Designing a small binder for a YfbU family protein

Our target is a YfbU family protein from Lactiplantibacillus plantarum, with this sequence: MGFLISVRINYRICHNEKVFLSNQFKILSLLYGIKGNESEARNYELAAEGINFGLGDEAFMNIELPDDHDMDKKSKEYVLEVLKMYNKIYGVYQNKLSEKERERLDINDIKFIGFDGNSSQGLLYFCNYLMDDPNRFGRLDSFIKEHHWERNSHGDDDAKLKKMVEKYKSLKDTGDNFGLKEIEDILSV

We start from this 93-residue minibinder: MSERKYTEKEIKEILENADELSAAARVIINEEGTPEQRREVMDALADNARSVIKILRQALKQYPKDKKLRKSVKLYIKRKEKFIKEYEKEKKQ

Predicted complex (target, then binder):
Amino acid sequence: MGFLISVRINYRICHNEKVFLSNQFKILSLLYGIKGNESEARNYELAAEGINFGLGDEAFMNIELPDDHDMDKKSKEYVLEVLKMYNKIYGVYQNKLSEKERERLDINDIKFIGFDGNSSQGLLYFCNYLMDDPNRFGRLDSFIKEHHWERNSHGDDDAKLKKMVEKYKSLKDTGDNFGLKEIEDILSV
Amino acid sequence: MSERKYTEKEIKEILENADELSAAARVIINEEGTPEQRREVMDALADNARSVIKILRQALKQYPKDKKLRKSVKLYIKRKEKFIKEYEKEKKQ
């Protein structure tokens, strides 16, 4: 029996947030008790008490949060840069390349690689969050769906994707001069 | 009391988390809880509602001109205050 809690854990949380989080854990403790899971009931009771006593991280040492991965700044940046890279590639492919230039690219070479749902579950979740917002990456999502590609890489080409993003970052200052050459440079990593 | 500014996203997440847990709690106590367990959970839900109200009142101070946000937050506060008042009255009977 899992209750999803997406409350952000932060060492610098204010008093009102501490009280709120402590109350959430107290409720969870009581619910686990009703379900007969006395071990988890005790763990959440200790977490609530630890927050109230200002124990910081030690308050959580015996509980498993619904999302035990706090997505760090570098991971968020990586996912954003991947999505920006593909959005740029697909925009250039659709709107700037000549018919001759498009014929030089195999559409499968620009296939969205994505993120591994097994080893990189947090990255995939953030990717889904961003792409499900039509105001941010709706065109990217549409292009991916049109070609029946997946957001989940299944582990395929994860290392190549990292190299592609590093190349893209070195090239993105070219602005409106970003064209076939830049796409080929990204793909050749 | 608190100096931190809440984003609209953070406010939404706090409300969703509180409502989801409250909904799950109410299902569980209705199906499985003893009268004593139900009272304990209801007491905790009232305490949680009080903590959410404090956060929301702080958020209202942070968004004095956002009519849409202020309207939804004020309605939420009123609903939770009604719950607390009615529950505390029931406890005394």

The structures and the direction of every binding change are computed predictions, and none is confirmed by measurement.

If Q37->R is introduced into the binder, binding is predicted to weaken. In the binder's second helix, glutamine and arginine both rest against target I34, so the new charge finds no partner. Binder Y6 gains a hydrogen bond to target E17, and the contacts don't clearly explain the loss. The starting sequence remains our baseline, the best design so far.

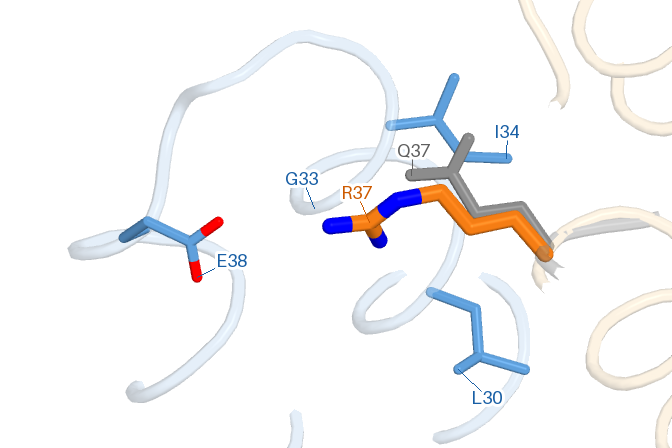
Q37->R near target L30, G33, I34 and E38, with the old side chain gray, the new one orange and target residues blue. Here and below, any dashes link polar atoms that lie close in one sampled model; the text follows the consensus of the predictions, so the two can differ.

The modeled complex suggests that K9->R does not change binding. Neither side chain at this spot in the first helix holds a contact with the target, and we keep the lysine.

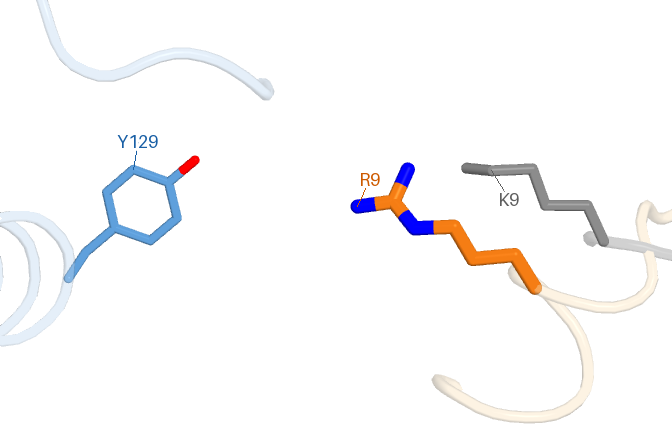
K9->R, shown with target Y129.

Relative to the baseline, E32->D is predicted to make an equivalent binder. The glutamate, in the first helix, lies against target K35 and forms a salt bridge with it. The shorter aspartate loses the packing but keeps the bridge, so that packing seems dispensable. We stay with glutamate.

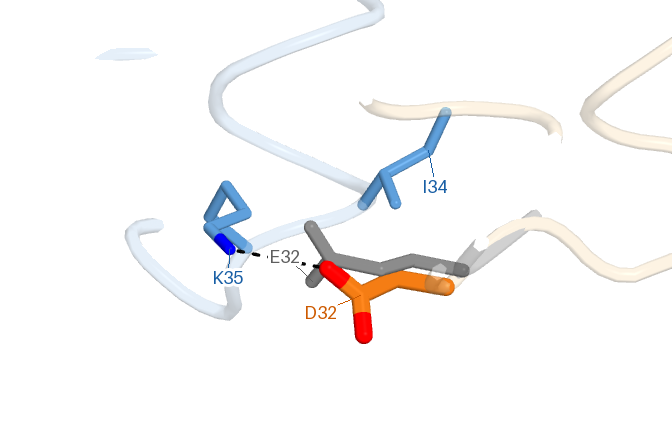
E32->D beside target I34 and K35.

If we introduce L21->W, binding is expected to weaken. This first-helix leucine nestles against target Q24, I27 and L28. Tryptophan loses I27, the binder shifts, and binder I14 leaves target F20 for F3. The ring is probably too bulky for this site, so leucine stays.

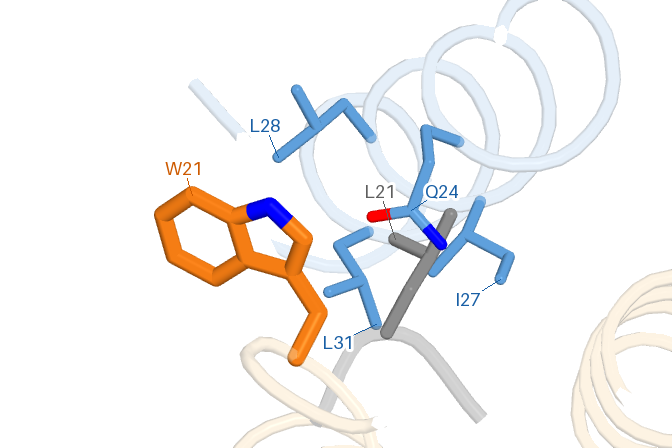
L21->W among target Q24, I27, L28 and L31.

The model suggests that D47->F loosens binding. In the second helix, a backbone hydrogen bond to target N23 gives way to packing against that residue. Binder S51 also loses its hydrogen bond to N23 and its contact with target V19 and F20. The ring apparently cannot repay what it disrupts, and we drop the swap.

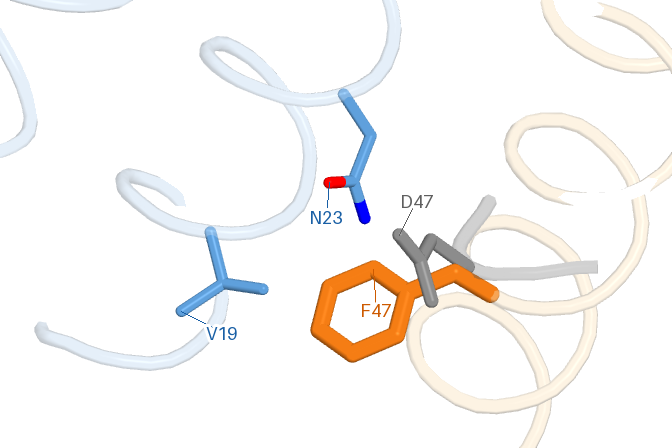
D47->F next to target V19 and N23.

Against the baseline, A44->K gives an equally good binder in the prediction. The alanine, in the second helix, only grazes target K26, I27 and L30. Lysine reaches them properly, while binder R4 stops packing against target E17. More local contact brings no net benefit, so we keep alanine.

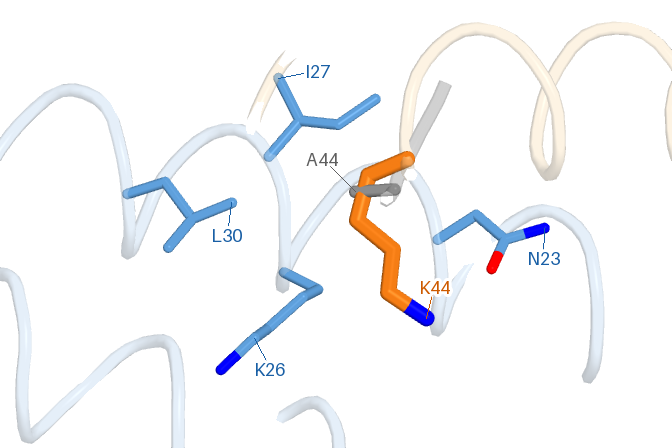
A44->K with target N23, K26, I27 and L30.

If N48->H goes in, predicted binding stays about the same. This second-helix asparagine touches target F20, N23 and I27 and hydrogen bonds to Q24. Histidine preserves all of that, which may be why it is tolerated. The baseline stands.

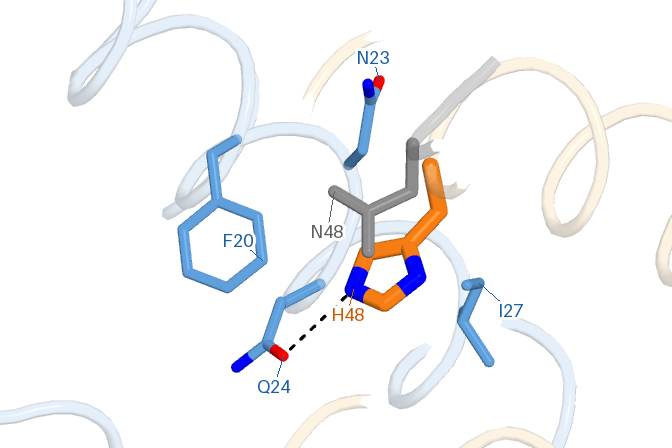
N48->H amid target F20, N23, Q24 and I27.

The modeled complex suggests that G33->S/I55->V loosens binding. Binder position 33, in a loop, just brushes target I34 either way. In the second helix, I55 meets target N16 and F20, but the shorter valine reaches only N16. Losing the aromatic ring is a plausible cause, though this design cannot separate the swaps. We take neither.

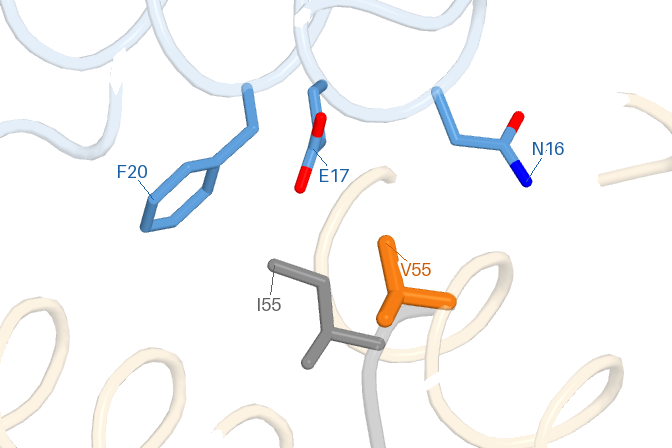
I55->V near target N16, E17 and F20.

Relative to the baseline, N17->Q is predicted to make a better binder. This first-helix side chain stays an amide but grows by a methylene, and its contact moves from target S6 to R8. The extra reach may give a better fit. We carry Q17 forward in our new baseline.

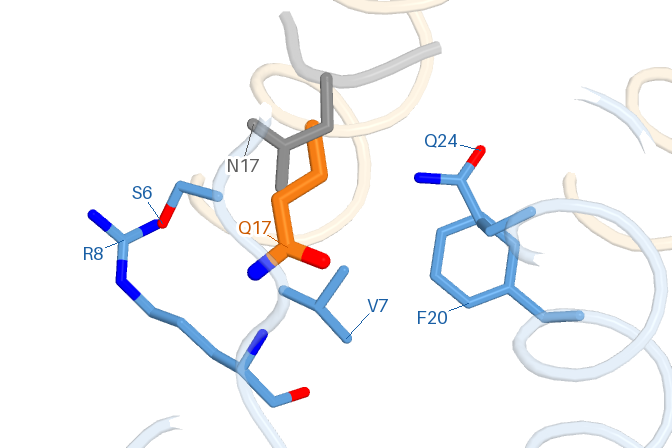
N17->Q with target S6, V7, R8, F20 and Q24.

If we now add R57->E, binding is expected to stay about the same. The charge reverses, but this second-helix position has no lasting target contact in either form. We leave it as arginine.

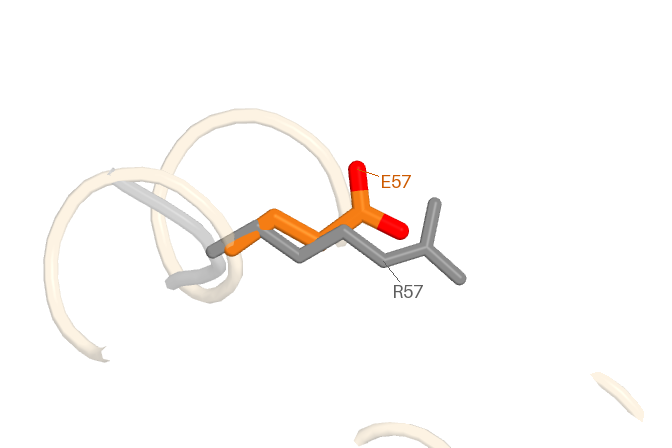
R57->E, with no target residue near enough to draw.

The model suggests that E40->A leaves binding unchanged. From the second helix, alanine still touches target L30 as glutamate does, so the acid group appears unnecessary. With nothing gained, we keep E40.

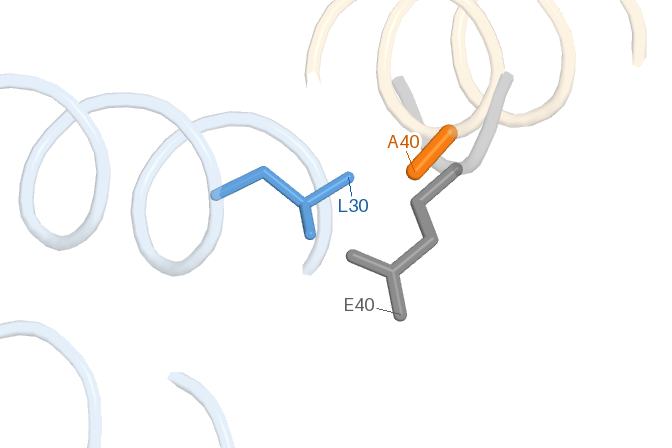
E40->A beside target L30.

Compared with the baseline, E13->Y yields an equivalent binder in the calculation. The first-helix glutamate only skims target R8, and tyrosine finds no consistent partner, so there seems little to lose or gain. We set the swap aside.

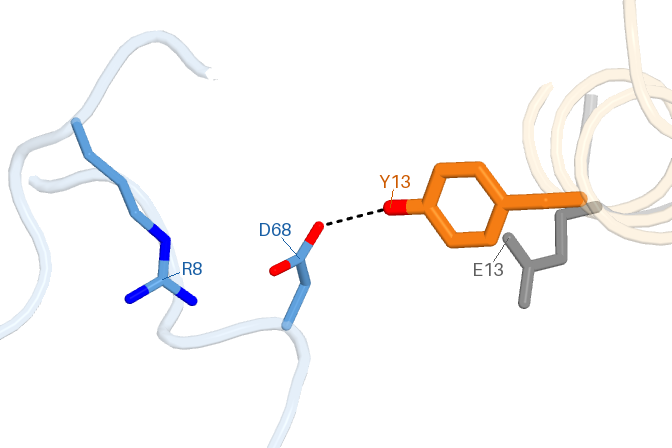
E13->Y, shown with target R8 and D68.

If E20->N/D47->Q is introduced, predicted binding holds about level. Binder position 20, in the first helix, stays out of the interface, and Q47 retains the backbone hydrogen bond to target N23. Phenylalanine loses that bond, so preserving the local geometry may matter more here than keeping the charge. Neither swap is adopted.

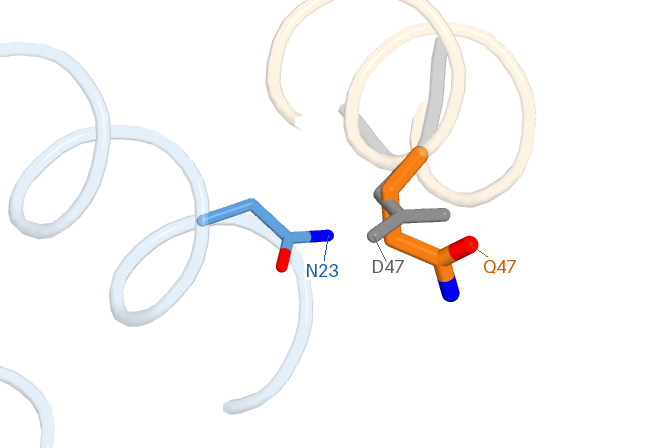
D47->Q next to target N23.

The modeled complex suggests that Y6->L/K54->V tightens binding. In the binder's opening loop, leucine largely gives up the tyrosine's contact with target E17. In the second helix, valine settles against target N16, which the lysine hardly reaches. Binder E3 now also lies against N16 and hydrogen bonds to its backbone, while binder Q58 loses its bond to N16 and binder A44 draws away from target I27. The rearrangement around N16 may explain the gain, but we cannot credit either swap alone. Both join Q17 in the baseline.

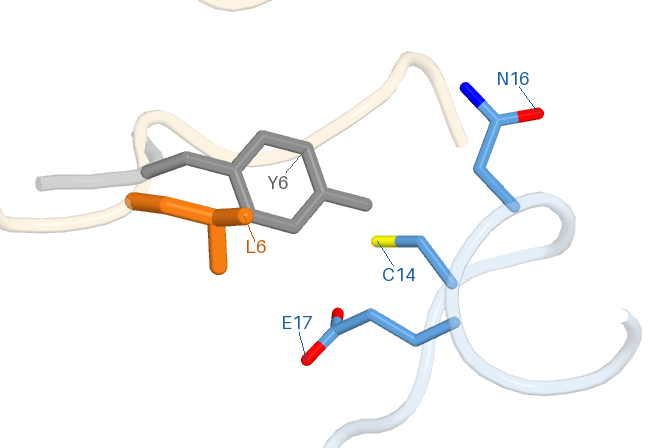
Y6->L near target C14, N16 and E17.

Relative to this baseline, R4->Y is predicted to make a poorer binder. The loop arginine touches target C14 and forms a salt bridge with E17, whereas the uncharged tyrosine leans on target R12. Binder E3 also lets go of target N16, although binder Q58 regains its bond there. The arginine probably helps anchor the loop, and we keep it.

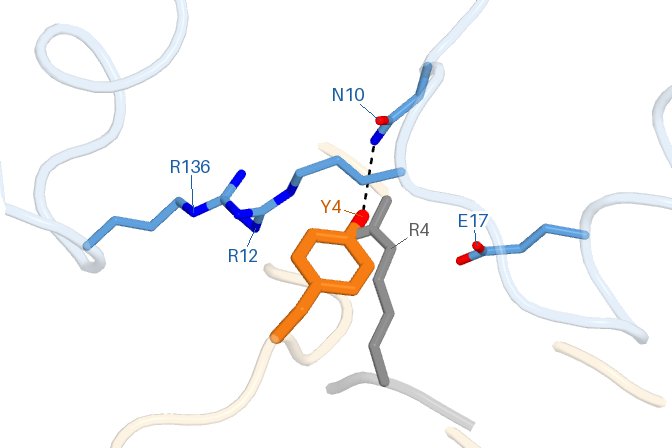
R4->Y with target N10, R12, E17 and R136.

If we make the swap Q58->V, binding is expected to stay about the same. In the current baseline this second-helix glutamine has only a glancing contact with target N16, and valine does likewise. We retain Q58.

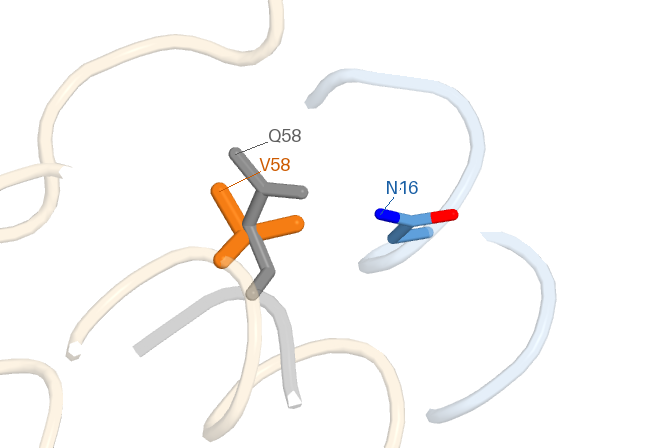
Q58->V beside target N16.

The modeled complex suggests that L6->K/I55->R loosens binding greatly. Lysine in the loop makes no stable contact. Arginine forms a salt bridge with target E17 but abandons the isoleucine's packing against N16 and F20. The binder shifts, its E3 and R4 come off target N16 and C14 respectively, and its E10 ends up near the like-charged target E17. Lost contact with F20 is again a suspect, though either swap could contribute. We reject both.

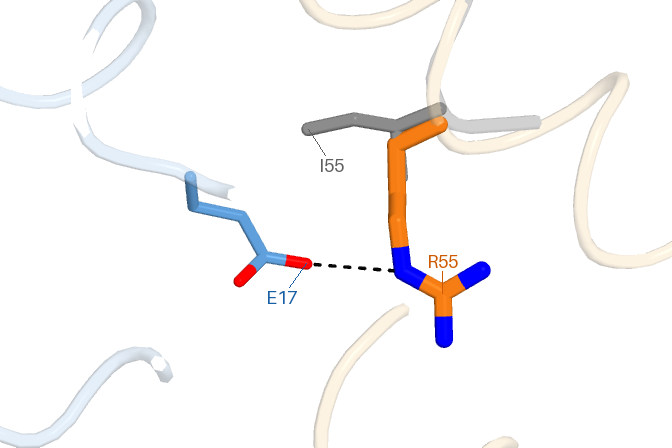
I55->R next to target E17.

The best design overall carries Y6->L/N17->Q/K54->V and is predicted to bind far better than the start, in a confidently modeled complex. Here is its sequence: MSERKLTEKEIKEILEQADELSAAARVIINEEGTPEQRREVMDALADNARSVIVILRQALKQYPKDKKLRKSVKLYIKRKEKFIKEYEKEKKQ

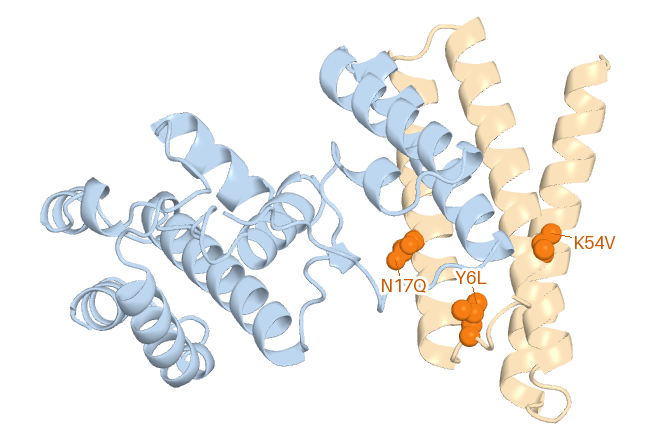
The final complex, with the target pale blue, the binder pale orange and the side chains from Y6->L/N17->Q/K54->V as orange spheres.

So what does this target want? The predictions favor a closely fitting nonpolar face along its helix. Binder I14, A18, V52 and I55 surround target F20, while binder L21, A25, I28, V41 and L45 cover the hydrophobic stretch from target I27 to I34. In the middle, they favor polar residues at binder positions 47, 48 and 51 that preserve the hydrogen bonds to target N23 and Q24. At the edges, an acid at binder position 32 pairs with target K35, and an arginine at position 4 pairs with target E17.

The predictions also favor glutamine at binder position 17, although its contact with target R8 is not a steady feature of the final complex, and binder L6 together with V54, a combination that puts binder E3 and V54 against target N16. They argue against tryptophan at binder position 21, phenylalanine at 47, tyrosine at 4 and arginine at 37. More tentatively, since the evidence comes from paired swaps, they argue against shortening binder I55 or giving that position a positive charge.